The binder covers a helix, a neighbouring strand and the loop between them on the ligand-binding domain of an AsnC/Lrp transcription regulator from the TACK group. This surface mixes a hydrophobic patch with charged side chains and exposed backbone. All structures and binding effects described here are computed, and none are measured.

Target: MVKACLLIKAVPPKCDNLLSEISQVRGVKKTFLVYGRADLVVFMEAIDFDGILDIIARIHLMDGVRSTETLIEAW

Starting antibody Fv: VH: QVQLQESGPGLVKPSETLSLTCTVSGGSISKNFWSWIRQPPGKGLEWIGYIYSRYTPRYNPSLKSRVTISVDTAKNQFSLNLNSVTAADTAVYYCARAKMILEGGIAFPTPMDVWGQGTPVTVSS VL: DIVMTQSPLSLPVTPGEPASMSCRSSQSLLDSDGYNYLDWYLQKPGQSPQLLIYLNSNRFSGVSDRFSGSGSGTNFTLKISRVEAEDVGVYYCMQNFEKPFTFGPGTKVDIK

In silico complex, binder last:
Amino acid sequence: MVKACLLIKAVPPKCDNLLSEISQVRGVKKTFLVYGRADLVVFMEAIDFDGILDIIARIHLMDGVRSTETLIEAW
Amino acid sequence: QVQLQESGPGLVKPSETLSLTCTVSGGSISKNFWSWIRQPPGKGLEWIGYIYSRYTPRYNPSLKSRVTISVDTAKNQFSLNLNSVTAADTAVYYCARAKMILEGGIAFPTPMDVWGQGTPVTVSS
Amino acid sequence: DIVMTQSPLSLPVTPGEPASMSCRSSQSLLDSDGYNYLDWYLQKPGQSPQLLIYLNSNRFSGVSDRFSGSGSGTNFTLKISRVEAEDVGVYYCMQNFEKPFTFGPGTKVDIK
Repeated sequence: MVKACLLIKAVPPKCDNLLSEISQVRGVKKTFLVYGRADLVVFMEAIDFDGILDIIARIHLMDGVRSTETLIEAW
Repeated sequence: QVQLQESGPGLVKPSETLSLTCTVSGGSISKNFWSWIRQPPGKGLEWIGYIYSRYTPRYNPSLKSRVTISVDTAKNQFSLNLNSVTAADTAVYYCARAKMILEGGIAFPTPMDVWGQGTPVTVSS
Repeated sequence: DIVMTQSPLSLPVTPGEPASMSCRSSQSLLDSDGYNYLDWYLQKPGQSPQLLIYLNSNRFSGVSDRFSGSGSGTNFTLKISRVEAEDVGVYYCMQNFEKPFTFGPGTKVDIK
């Protein structure tokens, strides 16, 4: 299992819809809106790193996503 | 090397559906972004939309009500359907691979790094 | 939608000399990550577009180091240090800061 935290920069009016859409993606464990450098934070896991990249690509497909920064669990 | 080729009819009557297919060779249709772009005669480029694998595609809002993009993994193809066409839909249509850029742990929006040759489509009676 | 504009629309050039063209956006393409979400494409006569520059300043694989992108925010420049005959075509900027992705009208580069 690979665990990751995704920081999402997004178009502000789209954030509520993104929260709902992202939470339905397989492998996403928790999603919430934040203030600061990012607009959403996503906790996710997959069998391997390719699975993490697939979730990131699915998120990038969504309306209102600009860029994402991935933090992989060090363990 | 990934190569893309558009195919479909070059002439479509007004009010009918424009249907184009992009055949992908030298790579898999899965795990890539696939875009459609068009260029009206003597004008610039317009992004139509894109799809990642077989997930829900995203469209330019200007075309959203009339456009469908889909993937056929068995044929290694993706397709464009544009309903209810008018003369304003006359253009050269391009398919492209849109590649997600990964740099320093950051994933960026997808530039189109591989393009098909383009296929001209005329909407005329 | 983010509106992209380019100037000049027509740019006559002399081989061996430098060339420069501008791209402007209706809103900033600079994000807090420090990157500008702007790409440059070249469409040579009778060909499909090809990627030159991504993220404003990164040359795509195989692109000559004669090409460079600069600028930030709403104002961007593409430079060719020494023009060659094969550089003829229409240069488009495109923003991918938010959907729908939008292109500028193009700068047509021709030999004088």

Binder residues are marked HC (heavy chain) or LC (light chain) and numbered sequentially along each chain; unmarked residues are the target's. Each candidate is built on, and compared with, the reference: the best design so far.

## Candidate 1

How do HC Y55->A and HC A107->I affect binding?

Prediction: They improve it. HC A55 gives up most of the tyrosine's packing on R58. HC I107, in CDR-H3, keeps the backbone hydrogen bond to T68 and sets a larger hydrophobic group against H60, while HC F108 gains contact with S67. A snugger fit may explain the gain, though neither swap is tested alone. Both carry forward into the new reference.

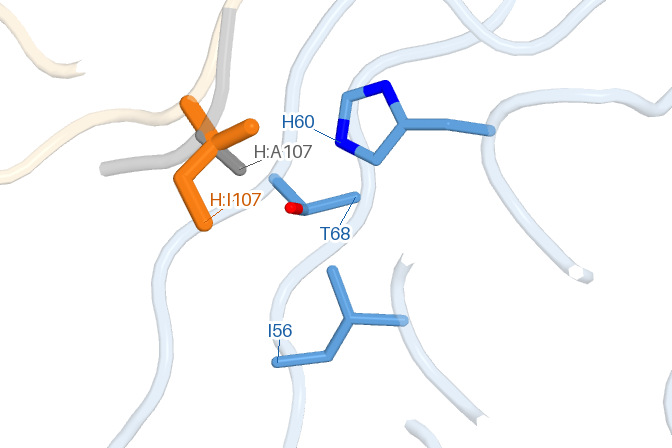
HC A107->I near I56, H60 and T68, with the old side chain gray, the new one orange and target residues blue. Dashes in these pictures mark polar contacts in a single prediction; the discussion ignores those that don't recur across predictions.

## Candidate 2

Does HC F108->I bind less or more avidly than the reference?

Prediction: Far less avidly. The phenylalanine rests on S67, but isoleucine makes no lasting target contact. HC I107 also loses its backbone bond to T68, and HC F33 and HC M100 leave H60. The ring may brace the loop against the target.

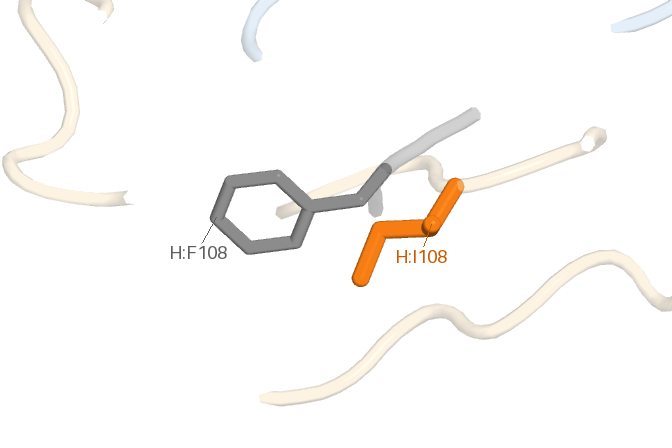
HC F108->I, with the old binder overlaid on the new pose and no target residue close enough to draw.

## Candidate 3

Is binding enhanced by HC Y50->R with HC Y52->H?

Prediction: No, it is greatly diminished, and the complex cannot be placed reliably. In the reference both CDR-H2 tyrosines touch L61. HC Y50 hydrogen-bonds to the H60 backbone, while HC Y52 bonds to D54 and covers A57 and R58. More polar replacements probably suit this partly hydrophobic helix face poorly.

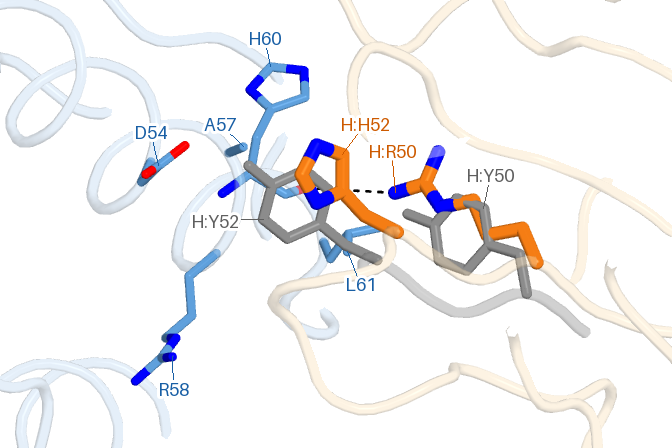
HC Y50->R and HC Y52->H beside D54, A57, R58, H60 and L61.

## Candidate 4

Do LC Y37->S and LC F97->R raise, lower or preserve binding?

Prediction: They roughly preserve it. Serine drops the tyrosine's contacts with R66 and S67. LC R97 still lies against R66, despite their like charges, but loses its backbone bond to it. A new salt bridge from LC D33 to K9 and extra packing on I56 may compensate. The reference stays.

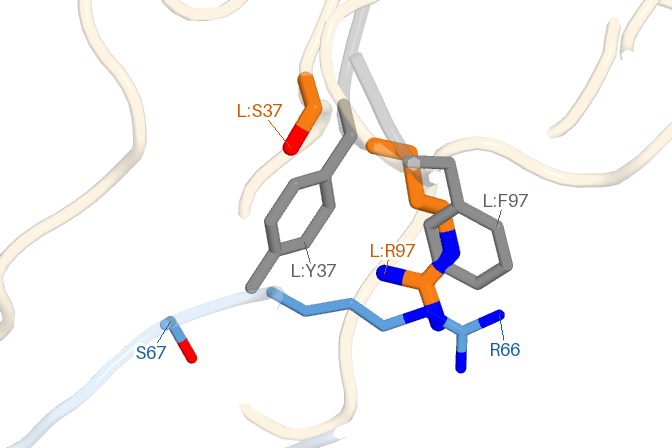
LC Y37->S and LC F97->R near R66 and S67.

## Candidate 5

Does HC I107->P leave binding better or worse?

Prediction: Much worse, with no dependable binding geometry. The isoleucine leans on H60 and pairs its backbone with T68. Proline lacks an amide hydrogen and restricts the backbone, so it probably disrupts that pairing with the target's strand.

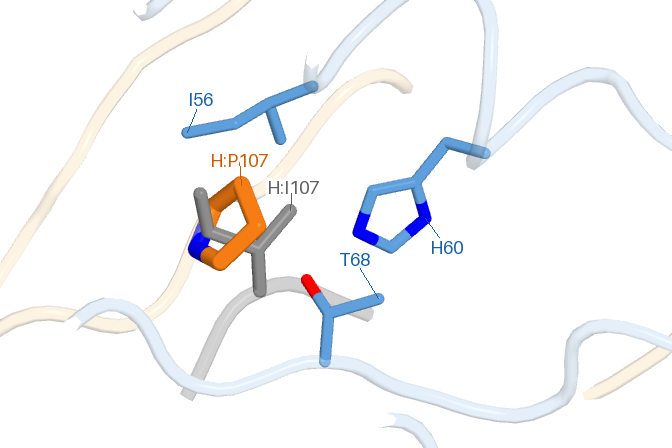
HC I107->P near I56, H60 and T68.

## Candidate 6

What is the outcome of HC F108->L with LC D33->N?

Prediction: Severely impaired binding. Leucine fails to keep the ring's contact with S67. LC N33 loses the aspartate's charge and its faint contact with K9 and S67, and the LC D31 salt bridges to K9 and R66 disappear. Either swap could contribute, though the result echoes candidate 2.

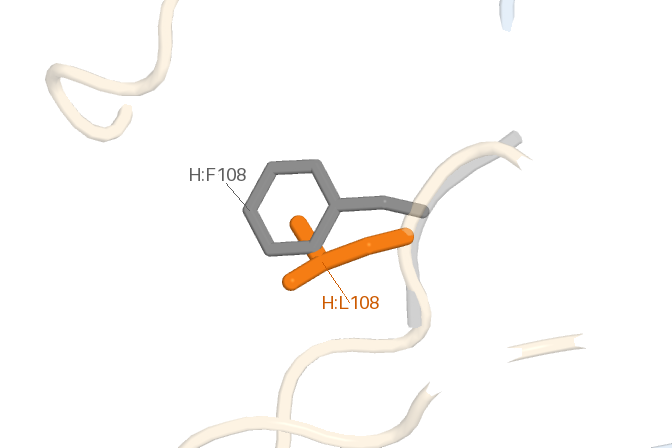
HC F108->L, with the old binder overlaid on the new pose and no target residue within drawing range.

## Candidate 7

With LC D31->E and LC K99->P, does the antibody bind less or more avidly?

Prediction: Much less avidly. The longer glutamate keeps the salt bridge to R66 and bonds to S67, but only packs against K9. Proline cannot replace the lysine's hydrogen bonds to the L61 and M62 backbone. The binder shifts and HC R58 loses its salt bridge to E21, suggesting that the lysine helps anchor this position.

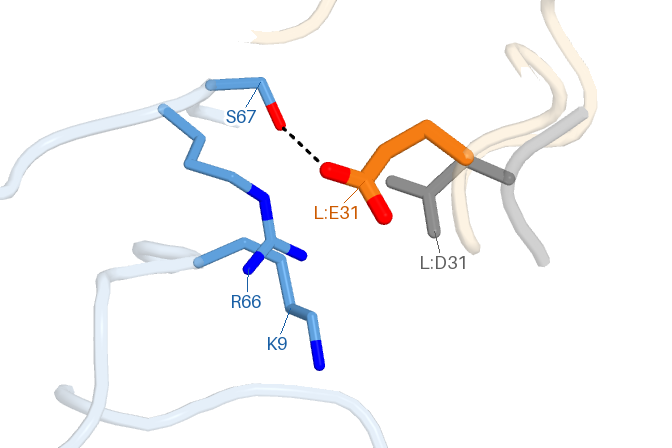
LC D31->E near K9, R66 and S67, with the old binder overlaid on the new pose.

## Candidate 8

Do HC I106->P and HC I107->F enhance binding?

Prediction: No, they diminish it sharply, leaving the bound arrangement uncertain. HC I106 only grazes the strand, but its neighbour contacts H60 and T68. Proline may distort this stretch of backbone, or phenylalanine may be too bulky; the two cannot be separated here.

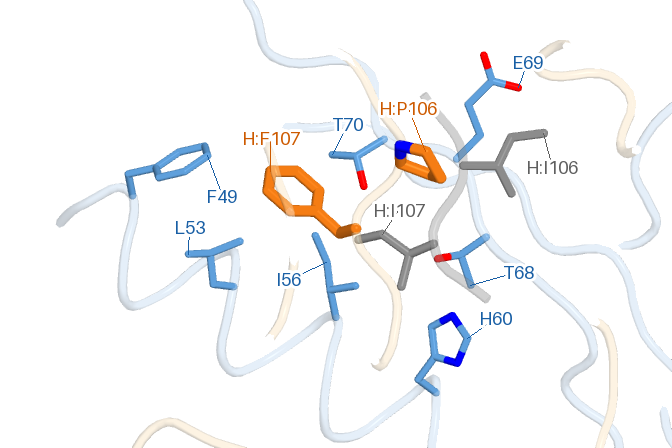
HC I106->P and HC I107->F near I56, H60, T68, E69 and T70.

## Candidate 9

Taken together, do HC F108->Y, LC S32->E and LC E98->L raise, lower or preserve binding?

Prediction: They lower it. Tyrosine keeps the S67 contact and LC L98 settles against V11, but LC E32 loses the serine's hydrogen bond to K9. LC D31 gives up both salt bridges and LC Y37 its bond to S67, although LC D33 picks up K9. The loss is milder than with isoleucine or leucine at HC 108, consistent with a preference for a ring.

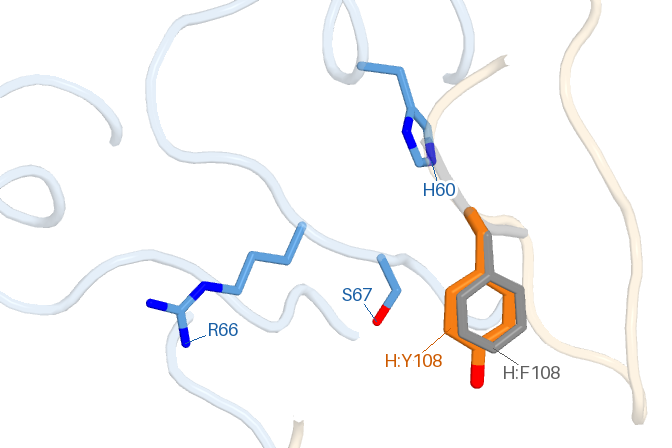
HC F108->Y near H60, R66 and S67.

## Candidate 10

Is binding better or worse after HC F33->Y?

Prediction: Worse. This CDR-H1 phenylalanine touches A57, H60 and L61. The added hydroxyl bonds to the A57 backbone, but both the ring and HC M100 lose their packing on H60. The new bond apparently does not repay the disturbed fit.

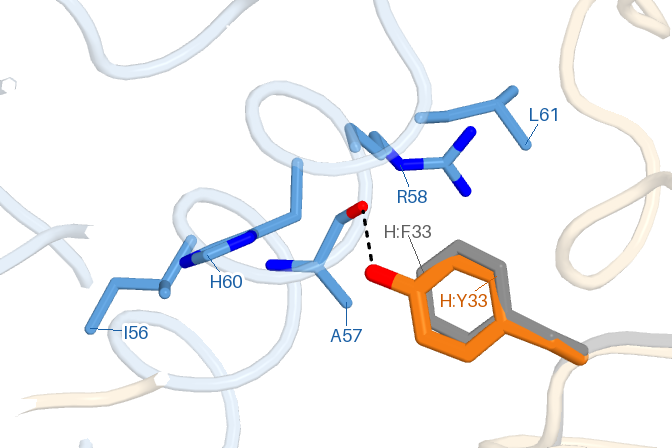
HC F33->Y beside A57, H60 and L61.

## Candidate 11

What happens to binding with HC R58->T, LC Y37->W and LC F97->L?

Prediction: It is badly impaired. Threonine bonds to the L61 backbone but cannot form the arginine's salt bridge with E21. Tryptophan touches S67 without the tyrosine's hydrogen bond, and leucine only brushes R66. CDR-H3 also loses its backbone bond to T68, while gaining one to T70. No single swap can be blamed.

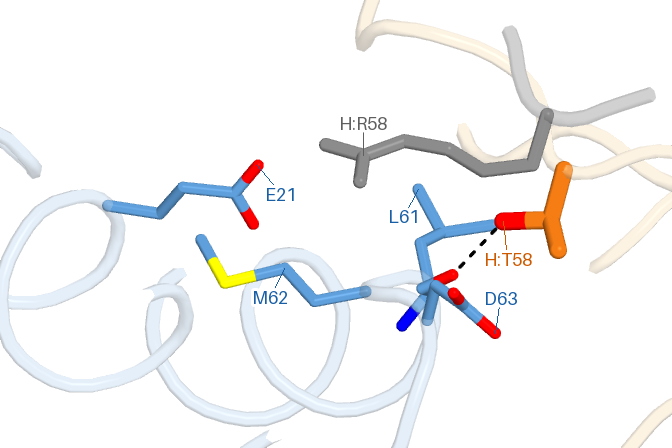
HC R58->T near E21, L61, M62 and D63.

## Candidate 12

Does a variant with HC Y50->V, HC G105->H and LC S32->L bind less or more avidly?

Prediction: More avidly. Valine keeps the hydrophobic contact with L61 but drops the bond to the H60 backbone. HC H105 only skims T68 and E69. LC L32 gives up the hydrogen bond to K9, which gains a salt bridge from LC D33. These contacts do not clearly explain the gain. All three swaps enter the reference.

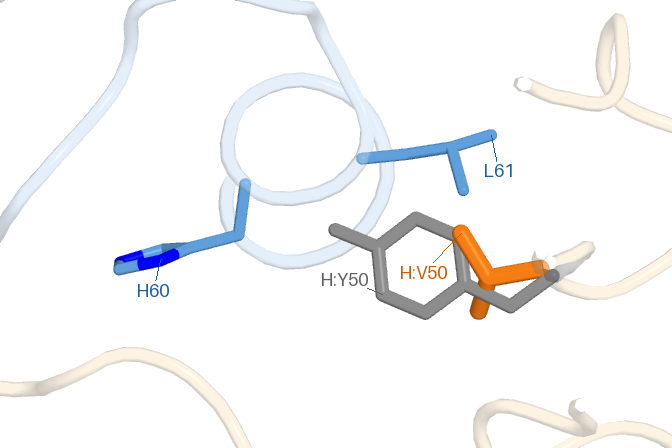
HC Y50->V beside H60 and L61.

## Candidate 13

Is binding enhanced by HC F108->N?

Prediction: No, it falls steeply. The small, polar asparagine leaves S67 and hardly reaches H60 or R66. HC F33 and HC M100 come off H60, and HC P109 off R66. Again, the ring seems to support its neighbours' contacts.

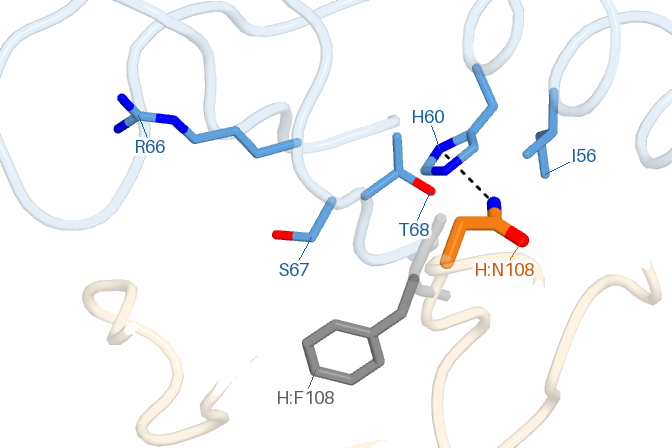
HC F108->N near H60, R66, S67 and T68.

## Candidate 14

Does the reversal HC V50->Y raise, lower or preserve binding?

Prediction: It lowers it greatly. Tyrosine touches L61 as valine does, without recovering its earlier bond to H60. The binder shifts, losing the E21 salt bridge and the packing of HC M100 and HC I107 on H60. Earlier references accommodate this tyrosine, so its cost probably depends on the other swaps from candidate 12.

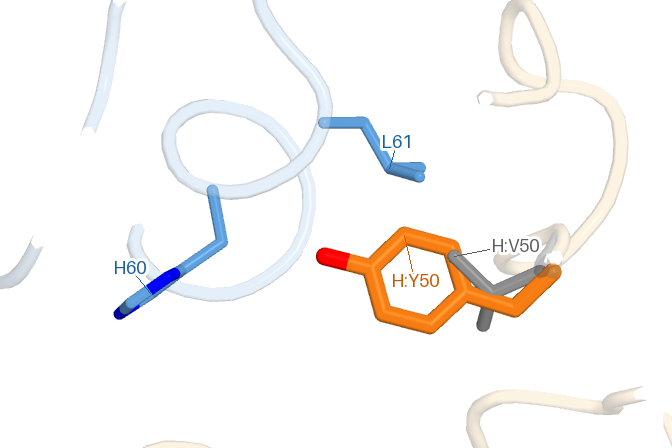
HC V50->Y beside H60 and L61, with the old binder overlaid on the new pose.

## Candidate 15

Do HC K31->L and LC F97->T leave binding better or worse?

Prediction: Far worse. Leucine makes more contact than the lysine, but sets a nonpolar group against acidic D50 and D54. Threonine loses the phenylalanine's packing and backbone bond with R66, and CDR-H3 loses contacts with H60 and R66. As in candidate 11, a shorter residue at LC 97 accompanies a large drop, though never alone.

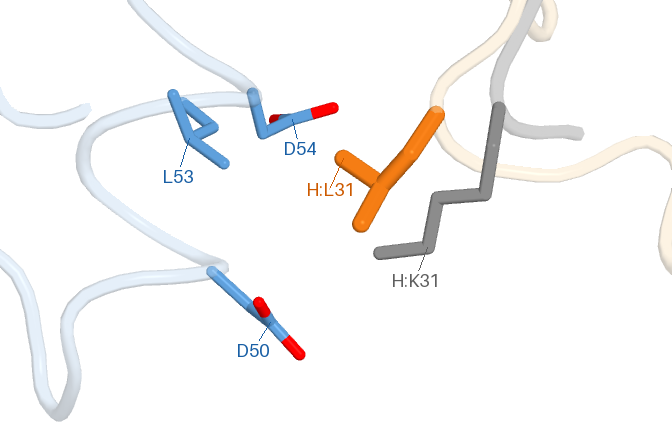
HC K31->L near D50, L53 and D54.

## Candidate 16

How does binding respond to HC A55->Y, HC H105->G and LC L32->S?

Prediction: It is essentially unchanged. These reversals restore tyrosine packing on R58 and the serine's bond to K9, while HC 105 stays peripheral. LC D31 regains R66, but LC D33 loses K9 and HC V50 leaves L61. As a set, the three replaced residues look dispensable, pointing to HC V50 and HC I107 as the useful swaps. The reference stays.

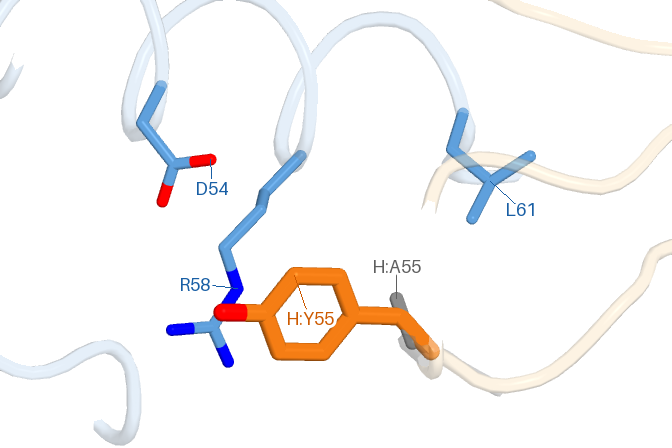
HC A55->Y near D54, R58 and L61.

## Candidate 17

With HC V50->Y, HC A55->Y and LC L32->S, is the target bound less or more avidly?

Prediction: Far less avidly. HC Y50 touches L61, HC Y55 bonds to D54 and rests on R58, and LC S32 bonds to K9. These contacts do not account for the drop. The design differs from candidate 16 only in having HC Y50 and HC H105, a pair also present in candidate 14, so the two may be incompatible.

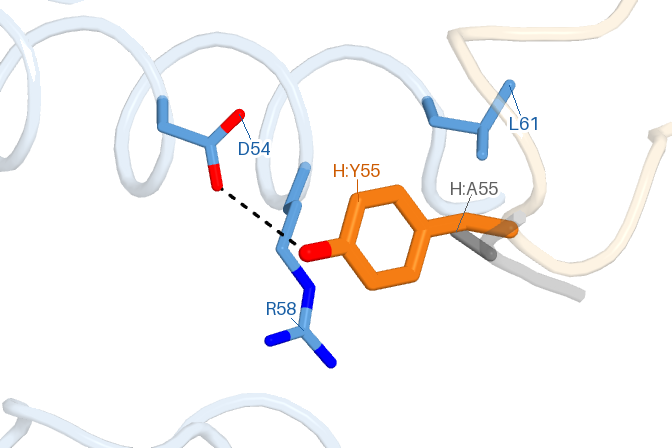
HC A55->Y beside D54, R58 and L61.

## Candidate 18

Does HC P111->V enhance binding?

Prediction: Yes, it does. Neither residue holds any lasting contact with the target. LC K99 gains a hydrogen bond to the H60 backbone, while HC F33 loses its packing on H60. The effect is probably indirect, perhaps because removing proline lets CDR-H3 settle differently. The swap is kept.

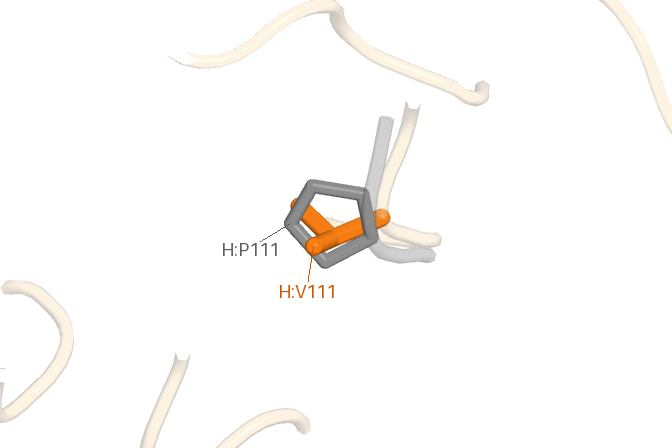
HC P111->V, with no target residue near enough to draw.

## What does this target want from a binder?

Candidate 18 is the best design overall, with a confidently modelled interface and far better predicted binding than the start. It carries HC Y50->V, HC Y55->A, HC G105->H, HC A107->I, HC P111->V and LC S32->L.

Final sequence: VH: QVQLQESGPGLVKPSETLSLTCTVSGGSISKNFWSWIRQPPGKGLEWIGVIYSRATPRYNPSLKSRVTISVDTAKNQFSLNLNSVTAADTAVYYCARAKMILEGHIIFPTVMDVWGQGTPVTVSS VL: DIVMTQSPLSLPVTPGEPASMSCRSSQSLLDLDGYNYLDWYLQKPGQSPQLLIYLNSNRFSGVSDRFSGSGSGTNFTLKISRVEAEDVGVYYCMQNFEKPFTFGPGTKVDIK

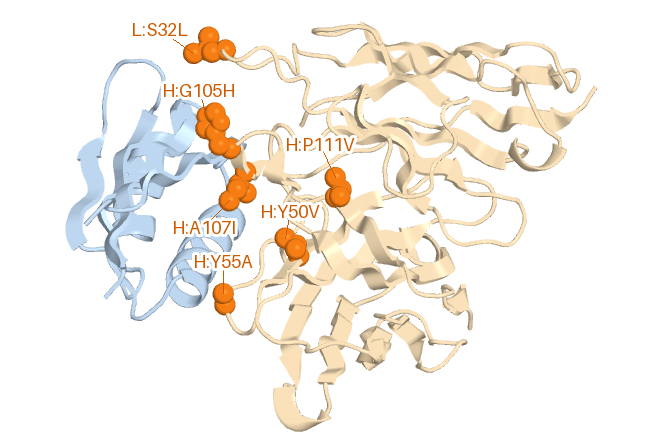
The whole final complex, with the target pale blue, the binder pale orange and side chains that differ from the start as orange spheres.

On the helix, the predictions favor hydrophobic cover for A57, H60 and L61 from HC F33, HC V50, HC Y52, HC M100 and HC I107, with HC Y52 also bonding to D54. Along the strand, they favor a backbone at HC 107 that can pair with T68, phenylalanine at HC 108 against S67, and a side chain at LC 97 large enough to lie along R66. Behind this surface, valine is preferred to proline at HC 111.

Around the edge, the favored designs match charges: HC R58 with E21, and acidic LC residues with K9, R37 and R66. LC K99 donates hydrogen bonds to the backbone of H60 through M62. Most of these polar contacts are not tested singly.

The predictions argue against proline at HC 107, non-aromatic residues at HC 108, a hydroxyl on HC F33, and tyrosine at HC 50 alongside HC H105. They also caution against trading close packing for an extra hydrogen bond.